The starting design is an 86-residue minibinder that lays strands, a helix and loops against a gene transfer agent family protein from the Rhizobium/Agrobacterium group.

Target: MTAQPFALIDADFADGTYKFGLTWPLATEWERSTDRSLYATLINIMRTGVAALNDTRELVRLGLIGGGMAPTDALRMVRTNVEERPAAENFGLVVKIVDAFFHGKGVPDADGDEPTDG

Starting design: SRRLYIFYVRGNKKEAKELIKLLEKFIKENEGEEAEIAKEKIEMLENILKFGKGIPDSKKIEFFFGPVPKEIYKKLKELIKKVKKQ

Folding the sequences together gives this model.
């Protein structure tokens, strides 16, 4: 039996579509290592439209790991596709990953007709 | 109780700039909560554009909107549709 990430999503990143999902252990490790609330961080990003550079890299990395990517591969992906590219490319992705963790899977309404429950 | 909606739209910087213009017009035509939310979305978009100076103008990125009530969600989607049709 293998536990799945609570809020596994598919999202565009880098050169394709990848699975992302935080788990409780990943989220709590992020909070322990940063000494900050993940939810407060989400709210700040939603209000300002921007994320801190380290938060962007780490939350994408942890999202990939929770989505099933091996940790060494996830690290390589964010070095190549986050650190070497403009950070704003990934601010919305960070919100998507973290929002799904707290509020569950929704169907993102990118160019669609029906809203997701928030 | 009042449902709030969060939604995601892939778009480029040109589309974001055009959306800002439509939101500015929207503020002139609306009052209260709708105008305040539109002001907040303009500020968010401007911040993304400021941090995204190095992003090529045609590159699609993920934008997010909300949380907002259903009636505002519908109005935002209509403005976004206008931008996408241009």

Its strand residues Y8, E62 and F64 face the target helix bearing G92, V95 and K96, while its second helix lies along target T48 to V50. All structures and binding outcomes here are computed estimates, and none has been measured. Each variant carries one binder substitution and is compared with the parent, the best design so far.

What happens with K59G, in a binder loop?

Prediction: Binding is reduced. K59 lies against target E89, close to the like charge of R85, and the glycine variant cannot be placed reliably on the target. Losing the side chain, or loosening the loop, may cost more than any relief from repulsion gains.

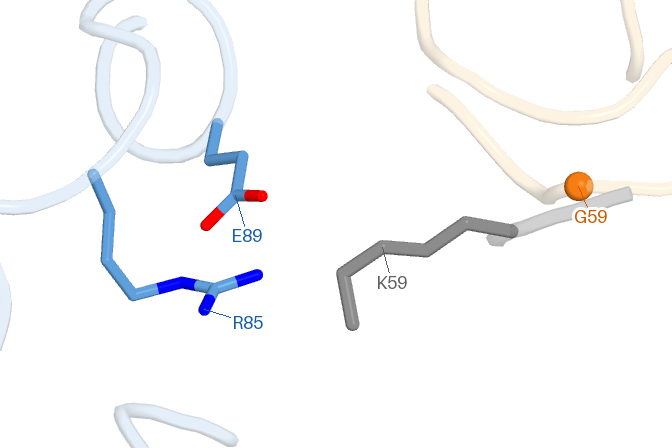
K59G beside target R85 and E89, with the old side chain gray, the new one orange and target residues blue. Dashes in these pictures mark polar contacts in a single prediction; a bond that most other predictions lack is treated as absent in the text.

How does E62F, in the binder's second strand, fare?

Prediction: It ranks far lower. E62 touches target G92 and forms a salt bridge with K96. Phenylalanine cannot pair with that charge, a possible reason why no dependable binding arrangement emerges.

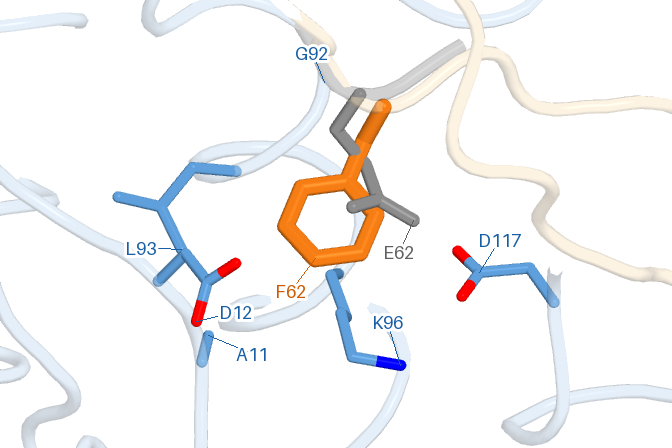
E62F with target A11, D12, G92, L93, K96 and D117.

What does I55L do in the loop after the binder's second helix?

Prediction: Binding is weaker. I55 rests on target P86, A88 and E89, whereas the leucine variant's placement is uncertain. Leucine is just as large but branches farther from the backbone, so shape may matter here.

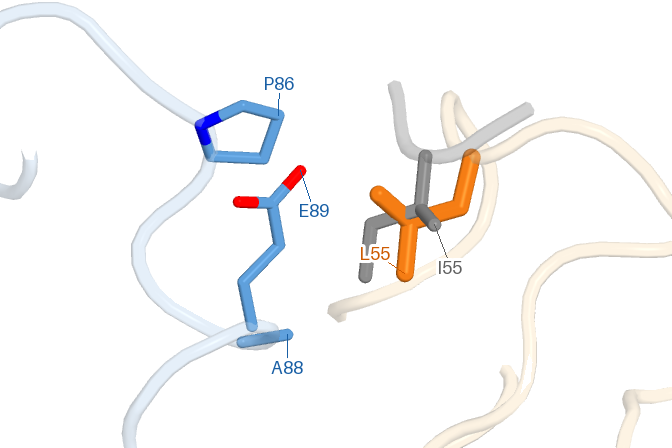
I55L with target P86, A88 and E89.

What about tyrosine in the second strand, E62Y?

Prediction: Binding is improved, and this variant becomes the parent. Y62 gives up the salt bridge but stays against target G92 and K96, reaches A11, D12 and L93, and hydrogen-bonds to the D12 backbone. Since phenylalanine ranks far below glutamate, the hydroxyl probably makes the difference by anchoring the ring.

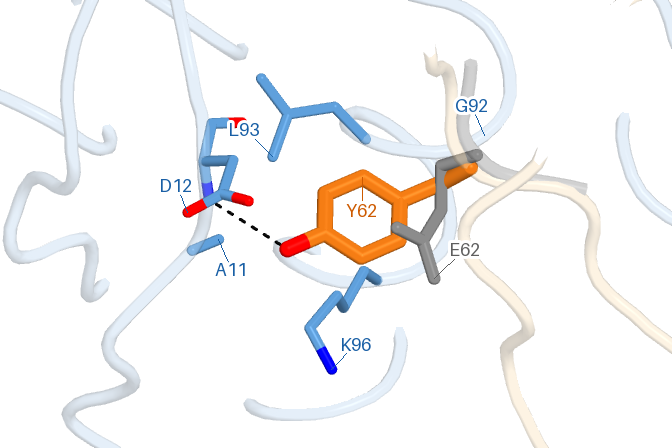
E62Y with target A11, D12, G92, L93 and K96.

How does a ring fare in the loop, with I55Y?

Prediction: The variant ranks far lower, with no reliable placement. The spot that isoleucine occupies on target P86, A88 and E89 may be too confined for tyrosine, consistent with the shape preference that leucine suggests.

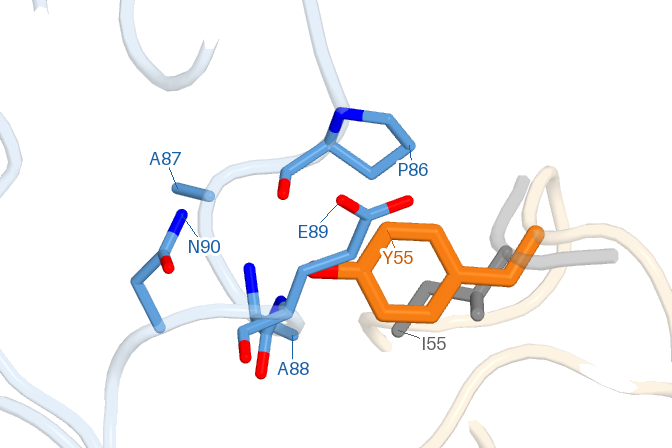
I55Y laid onto the parent's pose, with target residues P86 to N90.

What follows from M44R, in the binder's second helix?

Prediction: Binding is essentially unchanged, and the parent stays. M44 only grazes target M46 to G49. Arginine settles against R47, T48 and G49 and hydrogen-bonds to the M46 backbone, yet these closer contacts bring no clear gain.

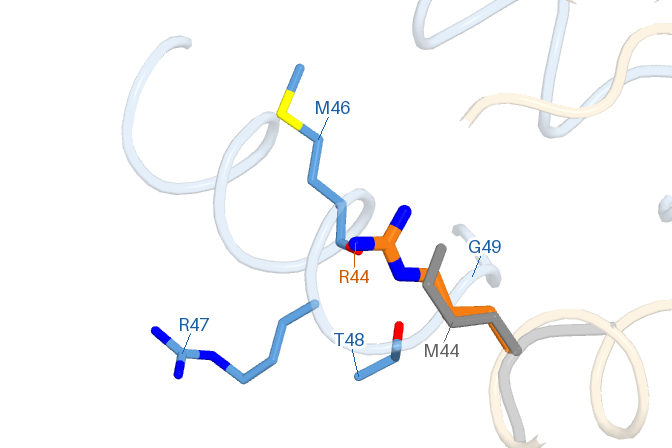
M44R with target M46, R47, T48 and G49.

What is the effect of Y8K, in the binder's first strand?

Prediction: Binding is much weaker. Y8 covers target V95 and K96 and hydrogen-bonds to D99, while the lysine variant finds no convincing fit. Lysine could in principle pair with D99, but it lacks the ring's broad surface and brings a positive charge near K96.

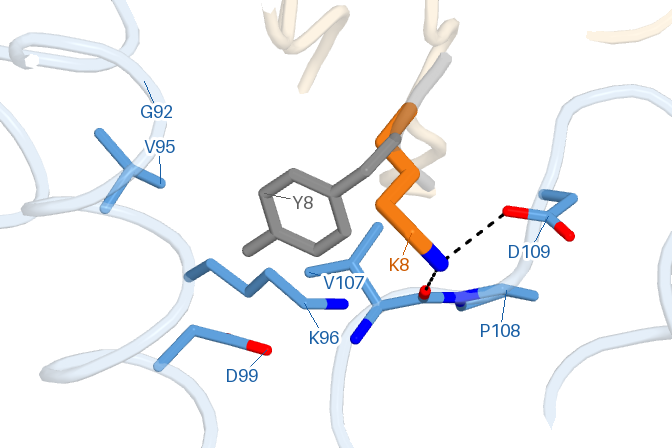
Y8K with nearby target residues, including V95, K96 and D99.

How does the binder respond to the loop substitution P56Y?

Prediction: It ranks far lower. P56 only brushes target R85 and E89, and tyrosine makes no lasting contact. The binder shifts, gaining contacts with target M46 and R47 while its R10 leaves target D12 and its I61 leaves target E89. Proline's rigidity may help hold the loop in position.

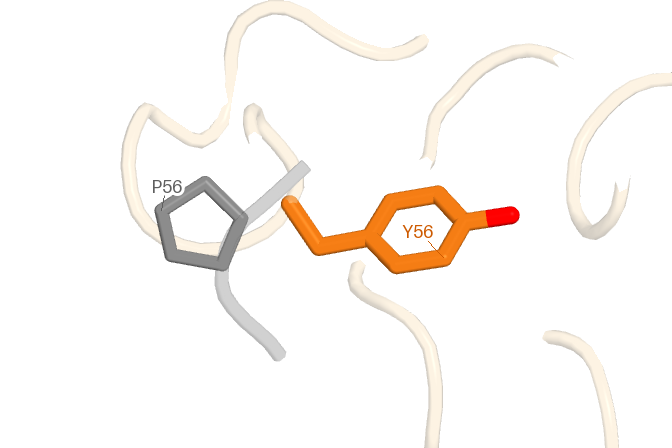
P56Y, with the parent laid onto the new pose and no target residue near enough to draw.

What about a smaller side chain, I55V?

Prediction: The ranking hardly moves, so the parent is retained. Valine keeps isoleucine's contacts with target P86, A88 and E89. Both branch at the beta carbon, unlike leucine and tyrosine, which suggests that this compact shape suits the site.

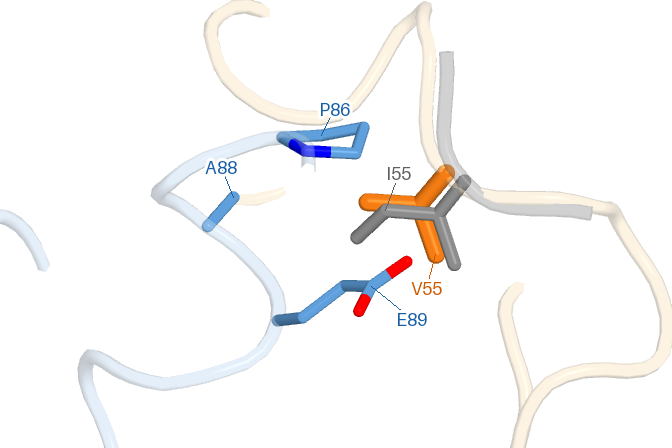
I55V with target P86, A88 and E89.

What does removing a hydroxyl with Y8F do?

Prediction: Binding is stronger, and the substitution is carried forward. F8 loses the hydrogen bond to target D99 but lies against V95, K96 and D99. Together with the lysine result, this suggests that the ring is what counts, although the contacts do not show why dropping the hydroxyl helps.

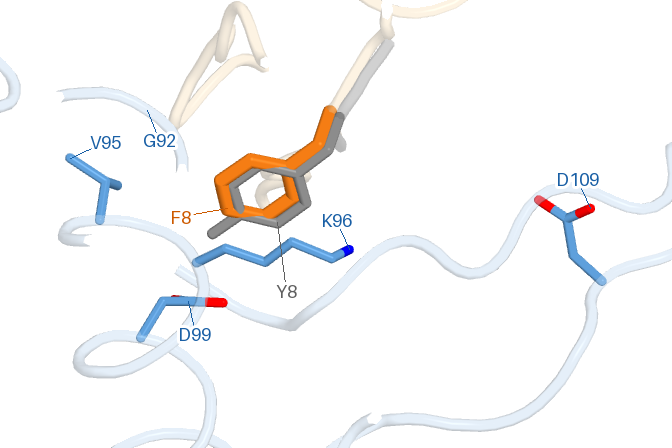
Y8F with nearby target residues, including V95, K96 and D99.

How does F7I, next along the strand, compare?

Prediction: Binding is reduced. Neither side chain touches the target consistently here, and binder P67 gains a contact with target M46. The contacts do not explain the drop, though the ring might support the binder's own structure.

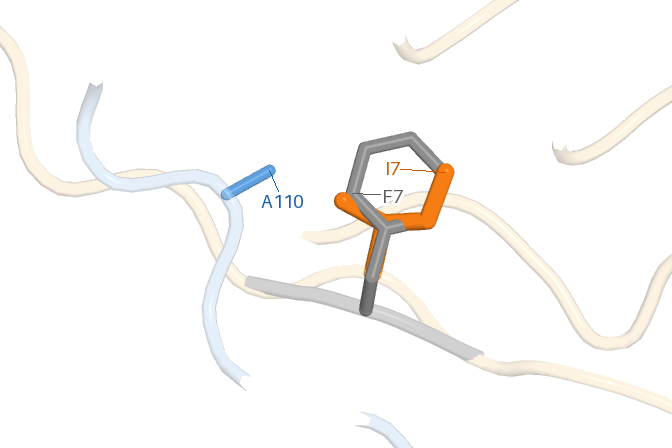
F7I with target A110.

What happens with I48N, in the binder's second helix?

Prediction: This variant ranks far lower. I48 lies over target G49, and asparagine replaces that contact with a hydrogen bond to the G49 backbone. Glycine has no side chain, so it leaves a surface that a nonpolar group may cover better than a polar one.

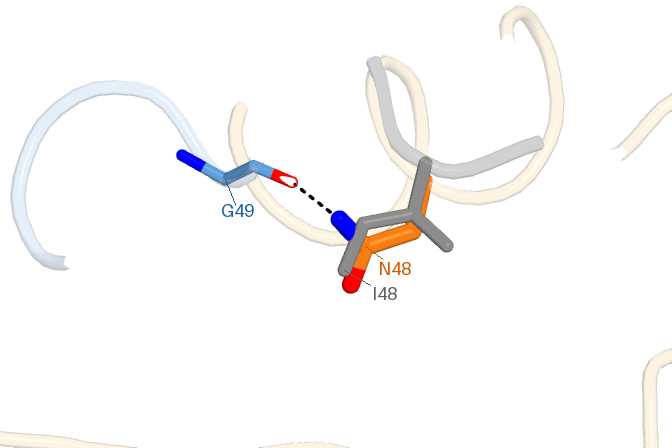
I48N with target G49.

What does I61V do in the second strand?

Prediction: Binding is weaker. Valine touches target E89 just as isoleucine does, so the contacts offer no clear explanation. The missing carbon may loosen packing at the interface or within the binder.

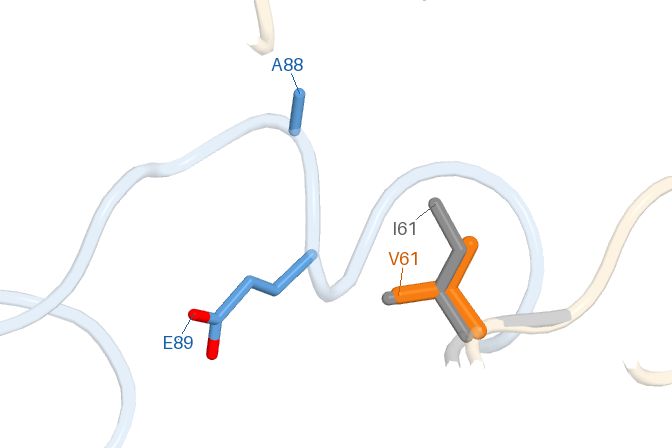
I61V with target A88 and E89.

How does a positive charge fare, with Y62R?

Prediction: It ranks lower. Arginine keeps target G92 and K96 but loses A11, L93 and D12, including the backbone hydrogen bond. Its charge also sits close to that of K96, which probably adds to the cost. Elsewhere, binder F64 gains target F91, while binder R3, Y5 and I61 lose contacts.

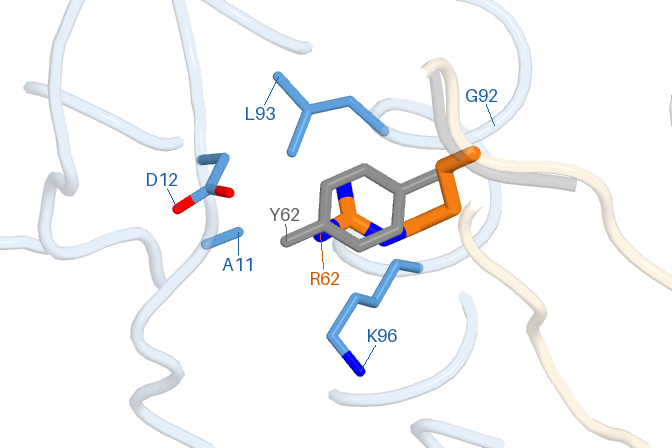
Y62R with target A11, D12, G92, L93 and K96.

What comes of K77R, in the binder's third helix?

Prediction: Binding is about the same, and the parent is kept. K77 skims target D113, whereas arginine meets A110. Other contacts with the target's C-terminal tail rearrange, with V107 gained and the salt bridge from binder R3 to D117 lost. The tail may accommodate either positive side chain.

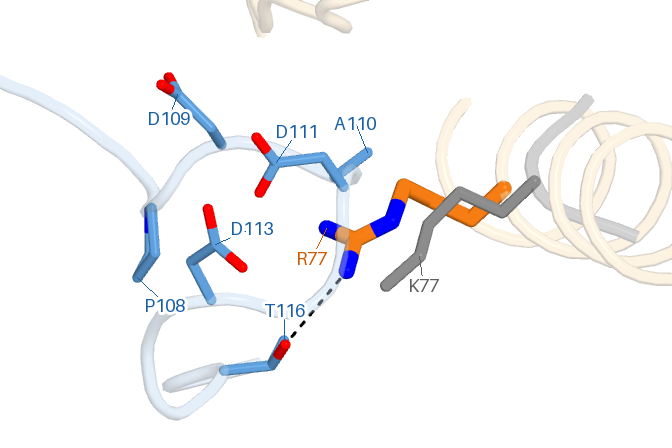
K77R with target tail residues, including A110, D111 and D113.

What about an acid in the first strand, F8D?

Prediction: Binding is greatly reduced, and the variant's position on the target is uncertain. Aspartate removes the ring covering target V95, K96 and D99 and would bring a negative charge near D99. Both charges tried here rank far below a ring, pointing to a need for aromatic surface.

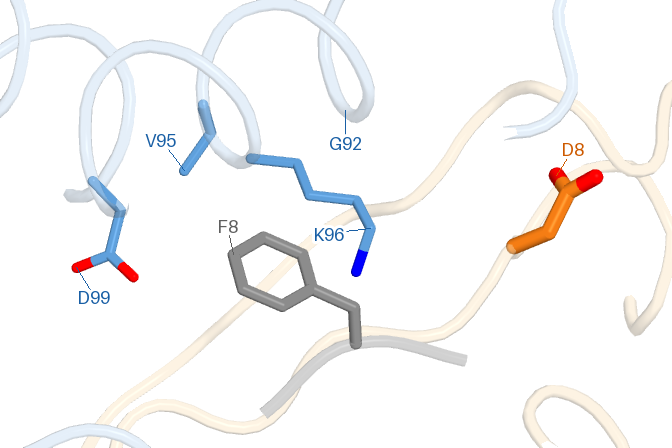
F8D laid onto the parent's pose, with target G92, V95, K96 and D99.

How does F51N, in the second helix, turn out?

Prediction: It ranks higher and becomes the parent. F51 rests against target V50, while asparagine only grazes V50, A88 and F91. New contacts appear at the target's tail: binder F7 meets P115, binder K77 meets D111, and binder K81 forms a salt bridge with D111. The gain may therefore be indirect, as the local contacts do not explain it.

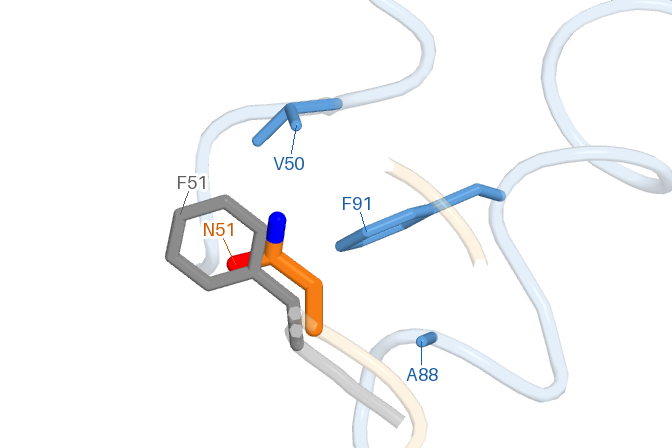
F51N with target V50, A88 and F91.

What is the result of I48T, in the same helix?

Prediction: Binding is far weaker. Threonine makes only glancing contact with target G49 and A88, and binder I6, F7 and F64 lose their contacts with target G118, P115 and I45, respectively. As with asparagine, a smaller polar side chain seems unable to replace isoleucine's cover over G49.

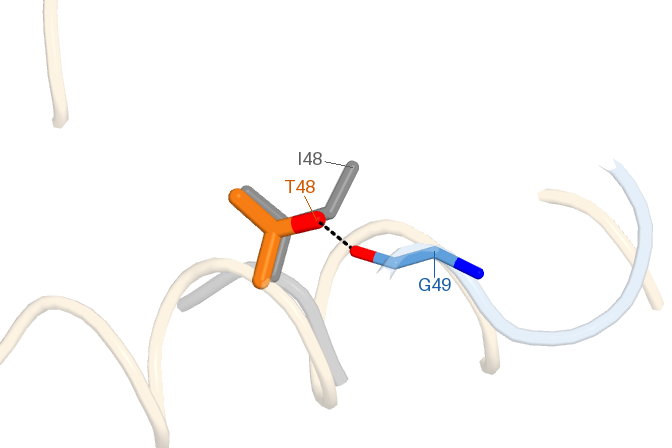
I48T with target G49.

How does F7V, in the first strand, fare?

Prediction: The variant ranks far lower. In this parent F7 lies against target P115, a contact valine does not sustain. The backbone hydrogen bonds from binder L4 to target G118 and from binder I6 to target T116 also disappear. Isoleucine ranks lower here too, even in a parent without the P115 contact, so the ring may shape this strand as well as touch the tail.

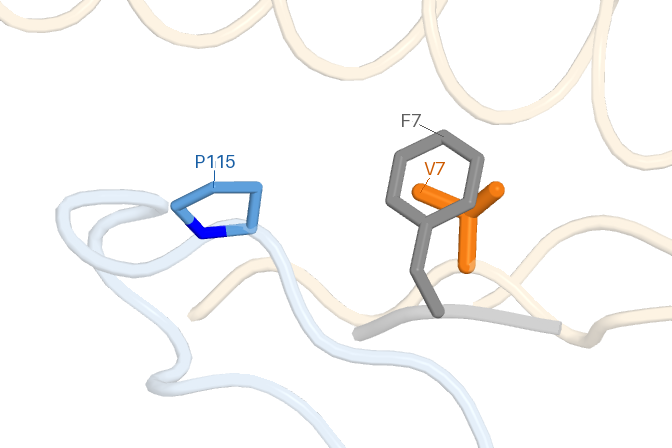
F7V with target P115.

The best design overall carries E62Y, Y8F and F51N. It ranks far higher than the start, and its interface is predicted with confidence.

Final design: SRRLYIFFVRGNKKEAKELIKLLEKFIKENEGEEAEIAKEKIEMLENILKNGKGIPDSKKIYFFFGPVPKEIYKKLKELIKKVKKQ

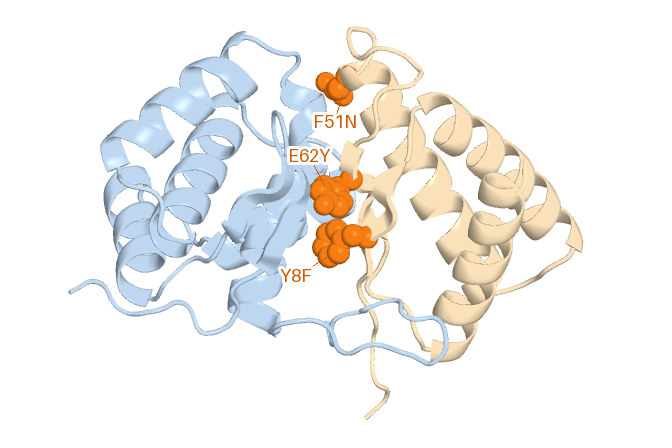
The final complex, with the target pale blue, the binder pale orange and the side chains that differ from the start as orange spheres.

Against this target, the predictions favor aromatic rings along the helix bearing G92, V95 and K96. Binder position 8 does best with phenylalanine, and position 62 with tyrosine, whose hydroxyl probably supplies the bond to the target D12 backbone. Binder F64, never varied, bridges this helix and target I45 and M46.

Around that center, the predictions favor isoleucine at binder position 48 over target G49, isoleucine or valine at 55, and retaining binder P56, K59 and I61 near target E89. Binder position 51 does better with asparagine than phenylalanine, while 44 and 77 tolerate arginine. In the final model, the target's acidic tail is held by backbone bonds from binder L4 and I6, the ring of binder F7, and salt bridges from binder R3, K77 and K81, though tail contacts vary between variants.

The substitutions to avoid, by these predictions, are charged residues at binder position 8, phenylalanine or arginine at 62, small polar residues at 48, leucine or tyrosine at 55, and isoleucine or valine at 7.